Client: The target is an endonuclease domain-containing protein from Bacteroidota: MNRENQIKNLDYLKERRRNLRKRLTPAEASLWSILKNRQAFGLKFRRQASIENYIVDFYCPKYKIVIELDGEPHFTEDQVNKDRLRDKRFQELGHKVLRYENLHVFDHPDFIFDDIKKIITSP

The starting nanobody, numbered sequentially, is: QVQLQESGGGLVQAGGSLRLSCVASGRTSDIYPMVWFRQAPGKERKFVAAINSDLTEYAESVKGRFTISRDNAKNTVHLQMNSLKPEDTAVYYCHSIDYESGEAYWGKGTQVTVSS

Structure prediction before any mutation:
């Protein structure tokens, strides 16, 4: 019988979940702190939301707004192609995809809010 | 409820080094991330470096020359600036956000002047 299956200490799992939350990049943490609790135009955003088989960084279901943060450019052709197919699929499903480099969260957070505002106030 | 205080600025020759510090006081348990910005005369304030826990991010113009680090025991963040250039001349600001309230906090800034 394998004894590692007996690890079920709730304090251990609680500490692991806390450590995973500390794994947010500074840009992800900064953007979440200004999106959460309906701070952006009263909209509810979710972190790590699923759309089909994809997981997105932030998602507002009401307006189908997807927000993605790019930390570093990926140079492999496989990763570039997967990102392109992902974005095309989101657009086919009617999602509004907003993509920013991490620098934009720090230097131009107003652009992010302006883009959200344009979506929710489109004529 | 949170105060941020920068120190360590000054005048230095090009190629030199400076170490900035930002000390957080007050209710500090929920202020994350810690971010450095800089503002040159007549220009917009620009991102320099940020840290959340042990994860760091840098502006491309300082990558490889600047290192951000955190001393959790002292609620202090440091910015080690090496190979300084005249283009690094600016007022450097420490910034953070309270995770619970979303309130932003700014230090008063510290001047860095790099002479050629």
């Amino acid at each position: 019988m394998n004894r590692e299956n007996q690890i079920k200490n709730l304090d251990y799992l609680k500490e692991r979940r806390r450590n995973l939350r500390k794994r947010l990049t500074p840009a992800e943490a900064s953007l979440w702190s200004i999106l959460k609790n309906r701070q952006a135009f009263g909209l509810k955003f979710r972190r790590q939301a699923s759309i089909e088989n994809y997981i997105v960084d932030f998602y507002c279901p009401k307006y189908k707004i997807v927000i993605e943060l790019d930390g570093e450019p990926h140079f492999t052709e496989d990763q570039v192609n997967k990102d392109r197919l992902r974005d095309k699929r989101f657009q086919e499903l009617g999602h509004k995809v907003l993509r920013y480099e991490n620098l934009h969260v720090f230097d131009h957070p107003d652009f992010i809010f302006d883009d959200i505002k344009k979506i929710i106030t489109s004529p | 409820q949170v105060q941020l205080q920068e120190s360590g600025g000054g005048l230095v020759q090009a190629g030199g080094s400076l170490r900035l510090s930002c000390v957080a006081s007050g209710r500090t348990s929920d202020i994350y991330p810690m971010v450095w910005f800089r503002q040159a005369p007549g220009k917009e304030r620009k991102f320099v470096a940020a840290i959340n826990s042990d994860l760091t991010e840098y502006a491309e113009s300082v990558k490889g020359r600047f290192t951000i680090s955190r001393d959790n025991a002292k609620n202090t963040v440091h910015l080690q600036m090496n190979s300084l250039k005249p283009e690094d001349t600016a007022v450097y600001y420490c910034h953070s956000i309270d995770y619970e309230s979303g309130e932003a906090y700014w230090g008063k800034g510290t001047q860095v002047t790099v002479s050629s």

Consultant: All structures and binding effects here are computed predictions, not laboratory measurements.

Client: First round, G102K: good idea or bad idea for binding?

Consultant: Bad idea; predicted binding drops sharply. Gly102, in the binder's CDR3 loop, has no steady target contact, and with lysine the binder cannot be placed reliably. Added positive charge near the target's Lys36 may be unwelcome, but the contacts do not establish that.

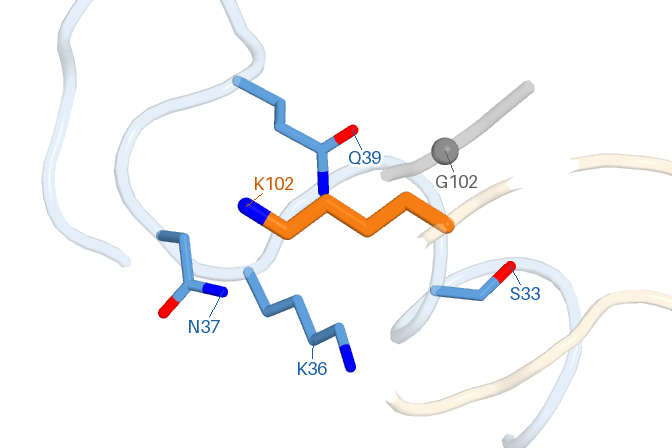
G102K near target Ser33, Lys36, Asn37 and Gln39, with the old residue gray, the new one orange and the target blue. These views use one predicted model apiece and draw its polar contacts as dashes; only those that persist from model to model count as bonds in the text.

Client: Sort N52D into a bin: stronger, weaker or no change.

Consultant: Much weaker, as modelled. Asn52 in CDR2 hydrogen-bonds to the backbone of target Leu24 and rests against Pro26. The aspartate version has no dependable binding position. Aspartate keeps the shape but adds charge and loses the amide's hydrogen-bond donor, which that backbone may need.

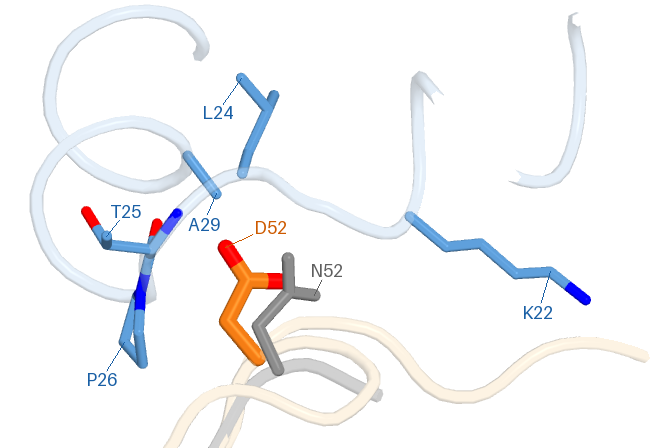
N52D overlaid on the earlier pose, beside target Leu24, Pro26 and Ala29.

Client: Would P33L strengthen the binder's grip?

Consultant: Yes, predicted binding strengthens, making this the incumbent. In CDR1, proline and leucine both touch the target's Pro26, Ala29 and Ser30. Since the partners are unchanged, the larger hydrophobic side chain probably fills the same space more snugly.

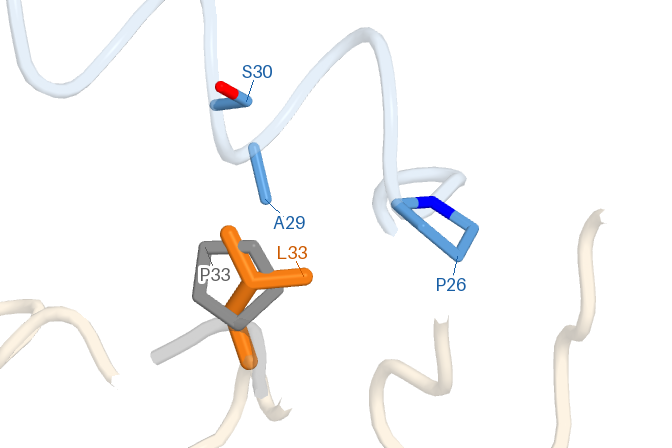
P33L against target Pro26, Ala29 and Ser30.

Client: With S29D/S53G, would you call the result stronger or weaker?

Consultant: Stronger, by prediction, and both replacements carry forward. The contacts do not explain why. CDR1 position 29 has no steady partner before or after, and CDR2 position 53 only grazes target Lys22 either way. Binder Asp30 even loses its salt bridge to target Arg18, and binder Leu33 its contact with target Ala29.

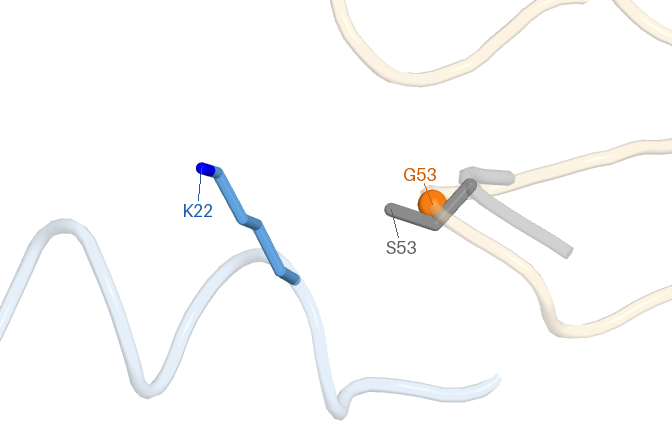
S53G beside target Lys22.

Client: What is your best estimate: does E57I strengthen, weaken or preserve binding?

Consultant: Weakens, by the computed estimate, so glutamate stays. Glu57 in CDR2 lies against target Pro26 and Asn102, hydrogen-bonding to Asn102 and the Ala27 backbone. Isoleucine keeps the packing and also reaches target Leu103 and Phe106, but makes neither bond. Extra hydrophobic contact apparently cannot repay that loss.

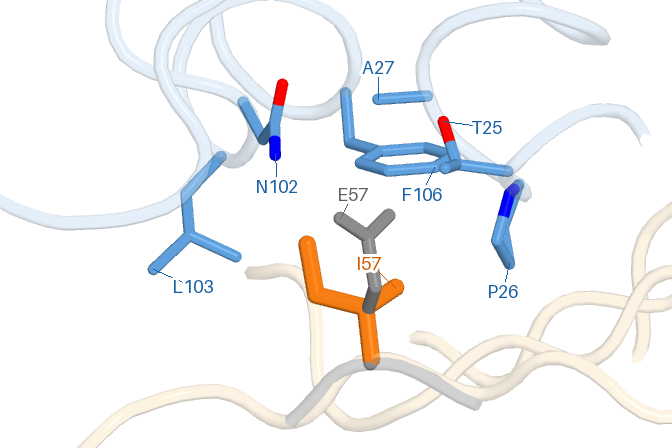
E57I among target Pro26, Ala27, Asn102, Leu103 and Phe106.

Client: Verdict on V35Y/L55I/G102E?

Consultant: Strongly detrimental in the prediction. In the incumbent, Val35 meets target Phe106, Leu55 meets target Arg23 and Thr25, and Gly102 brushes target Ser33. The variant yields no credible complex. Tyrosine might crowd Phe106, but this round cannot single out a replacement.

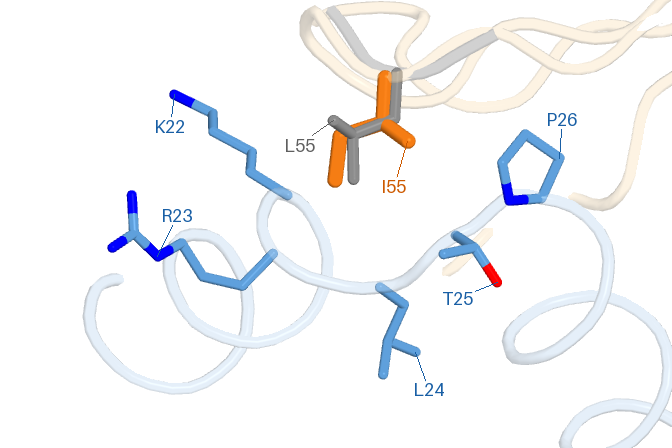
L55I beside the target stretch from Lys22 to Pro26.

Client: D30T/L33T: good idea or bad?

Consultant: Bad idea; modelled binding falls steeply. In the incumbent's CDR1, Asp30 forms a salt bridge with target Arg21, while Leu33 covers target Pro26 and Ser30. With threonines, the binder's placement becomes uncertain. Losing the charge, the hydrophobic bulk or both could be responsible.

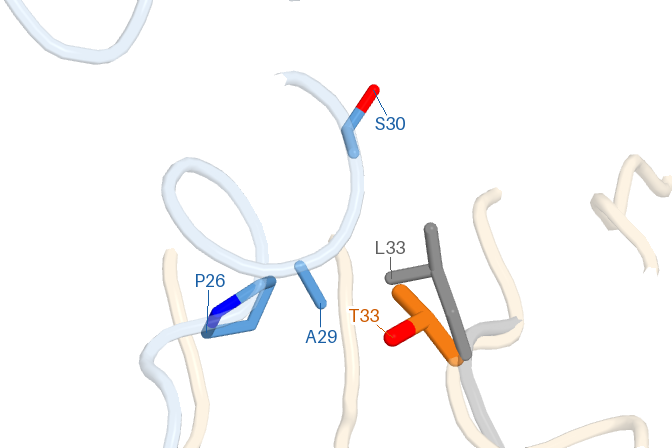
L33T overlaid on the earlier pose, with target Pro26, Ala29 and Ser30.

Client: Which bin for T56Y/E57Y: stronger, weaker or unchanged?

Consultant: Far weaker, as predicted, with no trustworthy arrangement on the target. Thr56 in CDR2 only skims target Pro26, whereas its neighbor Glu57 supplies the hydrogen bonds to target Ala27 and Asn102. Two bulky rings may disrupt that polar fit, though their effects cannot be separated.

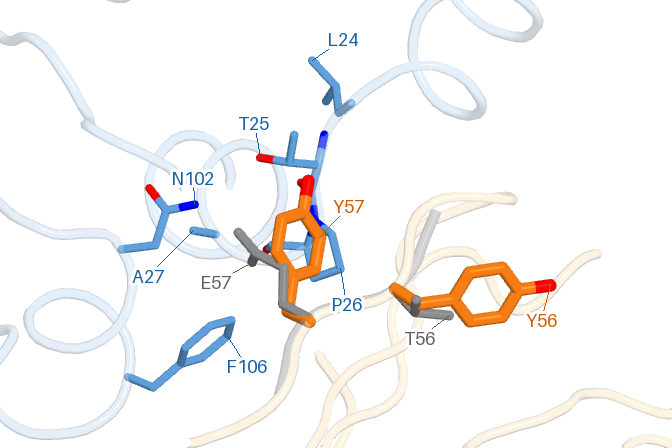
T56Y/E57Y overlaid on the earlier pose, near target Pro26, Ala27, Asn102 and Phe106.

Client: Would E57P tighten the grip?

Consultant: No, it greatly weakens the predicted grip, and no reliable complex emerges. Proline cannot reproduce glutamate's hydrogen bonds to target Ala27 and Asn102. It also constrains the binder's backbone, which may be why it fares worse than isoleucine.

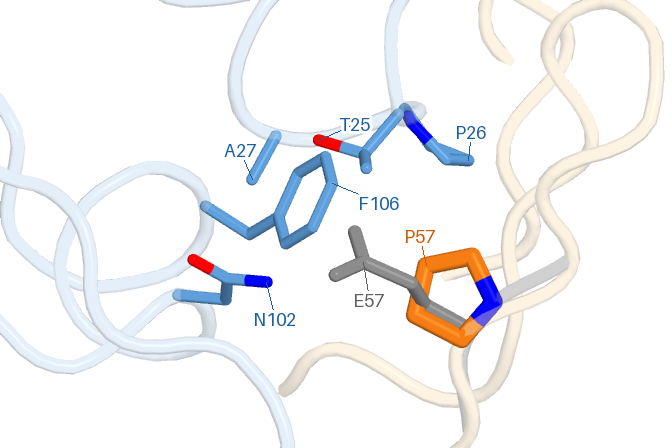
E57P overlaid on the earlier pose, near target Pro26, Ala27 and Asn102.

Client: If Y32F is made, is the binder stronger or weaker?

Consultant: Neither; predicted binding is comparable, so the incumbent stays. Tyr32 in CDR1 leans on target Lys22. Phenylalanine also reaches target Arg18 and Arg21, and binder Asp29 gains a backbone hydrogen bond with Arg18. The hydroxyl seems dispensable, and the added contacts bring no clear benefit.

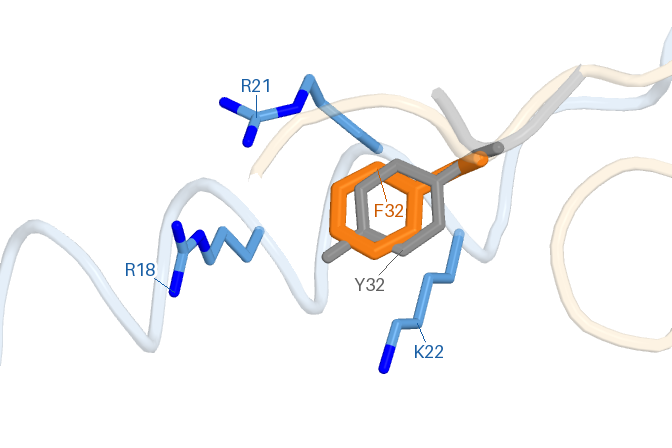
Y32F beside target Arg18, Arg21 and Lys22.

Client: Your best estimate for N52V: does it strengthen, weaken or preserve binding?

Consultant: Weakens it severely, by this prediction. The incumbent's Asn52 now hydrogen-bonds to the backbones of target Arg21 and Leu24 while touching Pro26 and Ala29. Valine's side chain cannot make those bonds, and the binding position is left unresolved. Together with the aspartate result, this suggests that the neutral amide matters.

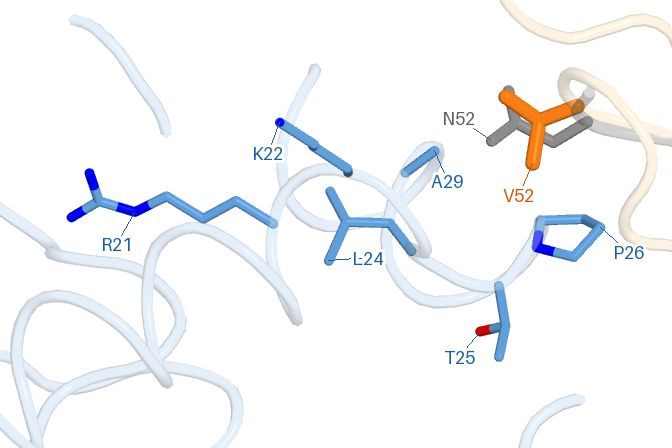
N52V among target Arg21, Leu24, Pro26 and Ala29.

Client: Verdict on Y32D/Y99F/E100D?

Consultant: Beneficial, as modelled, and it becomes the incumbent. Binder position 32 still touches target Lys22, now with a complementary charge. In CDR3, Phe99 gives up tyrosine's hydrogen bond to target Trp32 but stays against Arg21, Leu24 and Trp32. It keeps a backbone hydrogen bond with target Lys36 and adds packing there.

Binder position 100 trades a salt bridge with target Arg21 for a backbone hydrogen bond with Asn37. Elsewhere, binder Asp29 gains a backbone hydrogen bond with target Arg18, and binder Ile97 meets target Ser30. The loops may settle better overall, but no single replacement can take the credit.

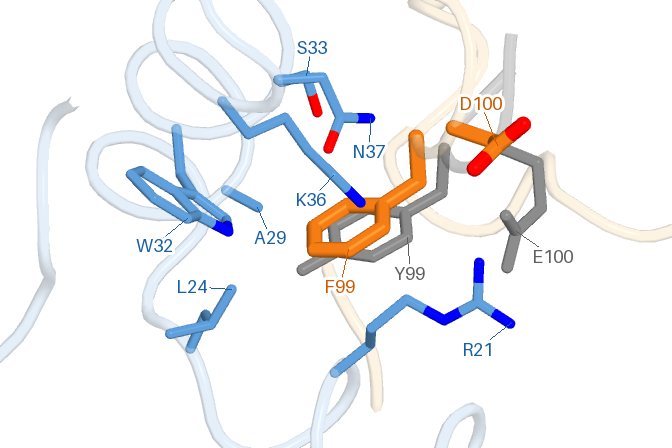
Y99F/E100D with target Arg21, Leu24, Trp32, Lys36 and Asn37.

Client: Is Y58L/D100I/G102L a good or bad idea?

Consultant: Neither, really. Predicted binding holds steady, and the incumbent remains. CDR2 position 58 has no steady contact either way. Binder Ile100 loses the bond with target Asn37 and just grazes Arg21, while binder Leu102 settles against target Lys36, Asn37 and Gln39, replacing glycine's glancing contacts.

Binder Asp30 and Leu33 regain target Arg18 and Ala29 respectively, but the previous round's new Asp29 and Ile97 contacts vanish, and binder Phe99 leaves target Leu24. Gains and losses plausibly cancel.

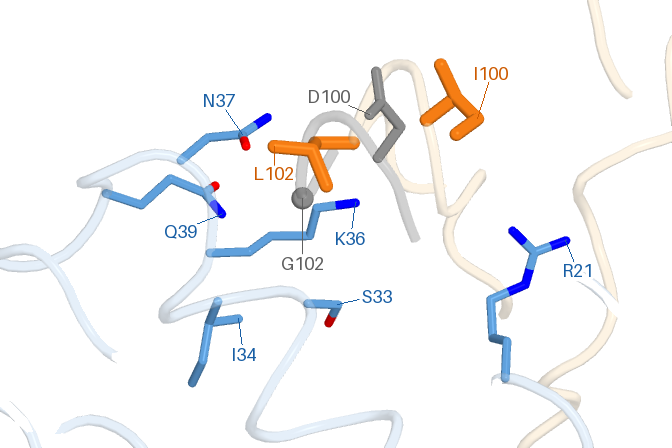
D100I/G102L near target Arg21, Lys36, Asn37 and Gln39.

Client: Where do you sort D29F/L55G/F99L: stronger, weaker or no change?

Consultant: Weaker in the prediction, so none carries forward. The incumbent's Asp29 now forms salt bridges with target Lys14 and Arg18, whereas phenylalanine there finds no steady partner. Glycine at binder position 55 gives up target Thr25. Binder Leu99 keeps target Arg21 and the Lys36 hydrogen bond and picks up Ala29, but loses Leu24 and Trp32.

Other contacts shift both ways, including loss of the bridge from binder Asp30 to target Arg21. Poorer charge pairing and reduced packing could both contribute.

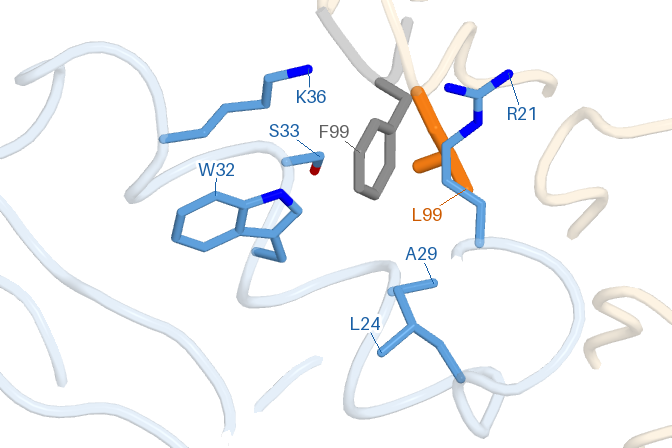
F99L among target Arg21, Leu24, Ala29, Trp32 and Lys36.

Client: Would S101K strengthen the grip?

Consultant: No, expected binding stays roughly where it is, and serine is kept. Either residue at this CDR3 position only brushes target Gln39, so the new charge probably has little to act on.

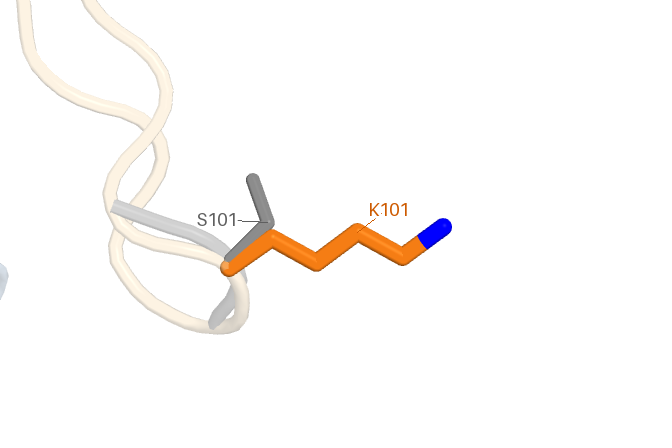
S101K, with no target residue close enough to be drawn.

Client: With F99W, would you call the binder stronger or weaker?

Consultant: Neither; it is modelled as comparable, so phenylalanine stays. Tryptophan retains target Arg21, Leu24, Trp32 and the backbone bond with Lys36, while swapping packing against Lys36 for Ala29. Binder Asp32 and Asp100 gain salt bridges to target Arg21 and Lys36 respectively. However, binder Asp29 loses its backbone bond with target Arg18, and binder Ile97 leaves target Ser30. The site seems to accept a larger ring without rewarding it.

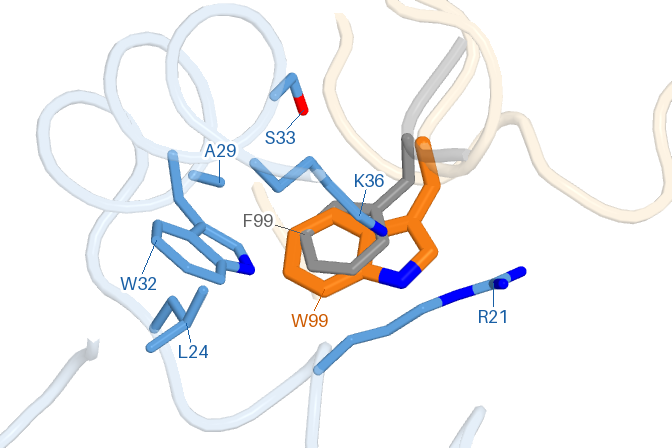
F99W among target Arg21, Leu24, Ala29, Trp32 and Lys36.

Client: Which design comes out best overall?

Consultant: The incumbent carrying S29D/Y32D/P33L/S53G/Y99F/E100D. It is predicted to bind far better than the start, with a confidently modelled interface: QVQLQESGGGLVQAGGSLRLSCVASGRTDDIDLMVWFRQAPGKERKFVAAINGDLTEYAESVKGRFTISRDNAKNTVHLQMNSLKPEDTAVYYCHSIDFDSGEAYWGKGTQVTVSS

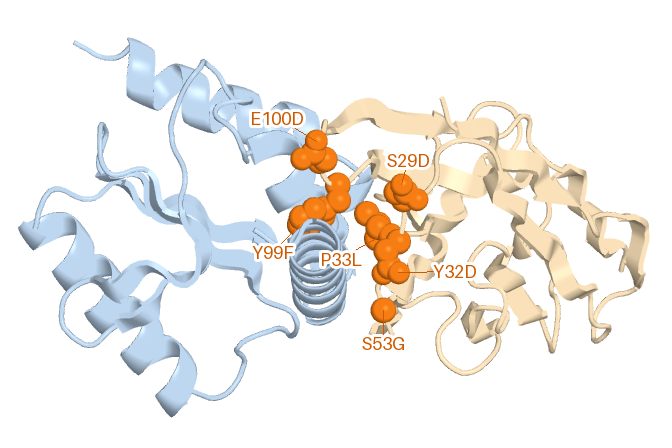
The whole final complex, with the target pale blue, the binder pale orange and side chains that differ from the start as orange spheres.

Client: What does this target want from a binder?

Consultant: The predictions favor two polar anchors in CDR2: Asn52, whose amide meets the target backbone at Arg21 and Leu24, and Glu57, which bonds to target Ala27 and Asn102.

Around them, they favor hydrophobic packing: leucine at binder position 33 over target Pro26 and Ser30, and probably an aromatic ring at 99 against target Leu24 and Trp32. Binder Val35, Phe37, Phe47 and Ala50 gather around target Phe106, though none is varied alone. Acidic CDR1 residues at 29, 30 and 32 appear to suit the target's basic Lys14, Arg18, Arg21 and Lys22, on evidence from combined replacements.

The predictions disfavor aspartate or valine at binder position 52, isoleucine or proline at 57, and lysine at 102. Above all, they argue against trading the anchors' hydrogen bonds for extra hydrophobic contact.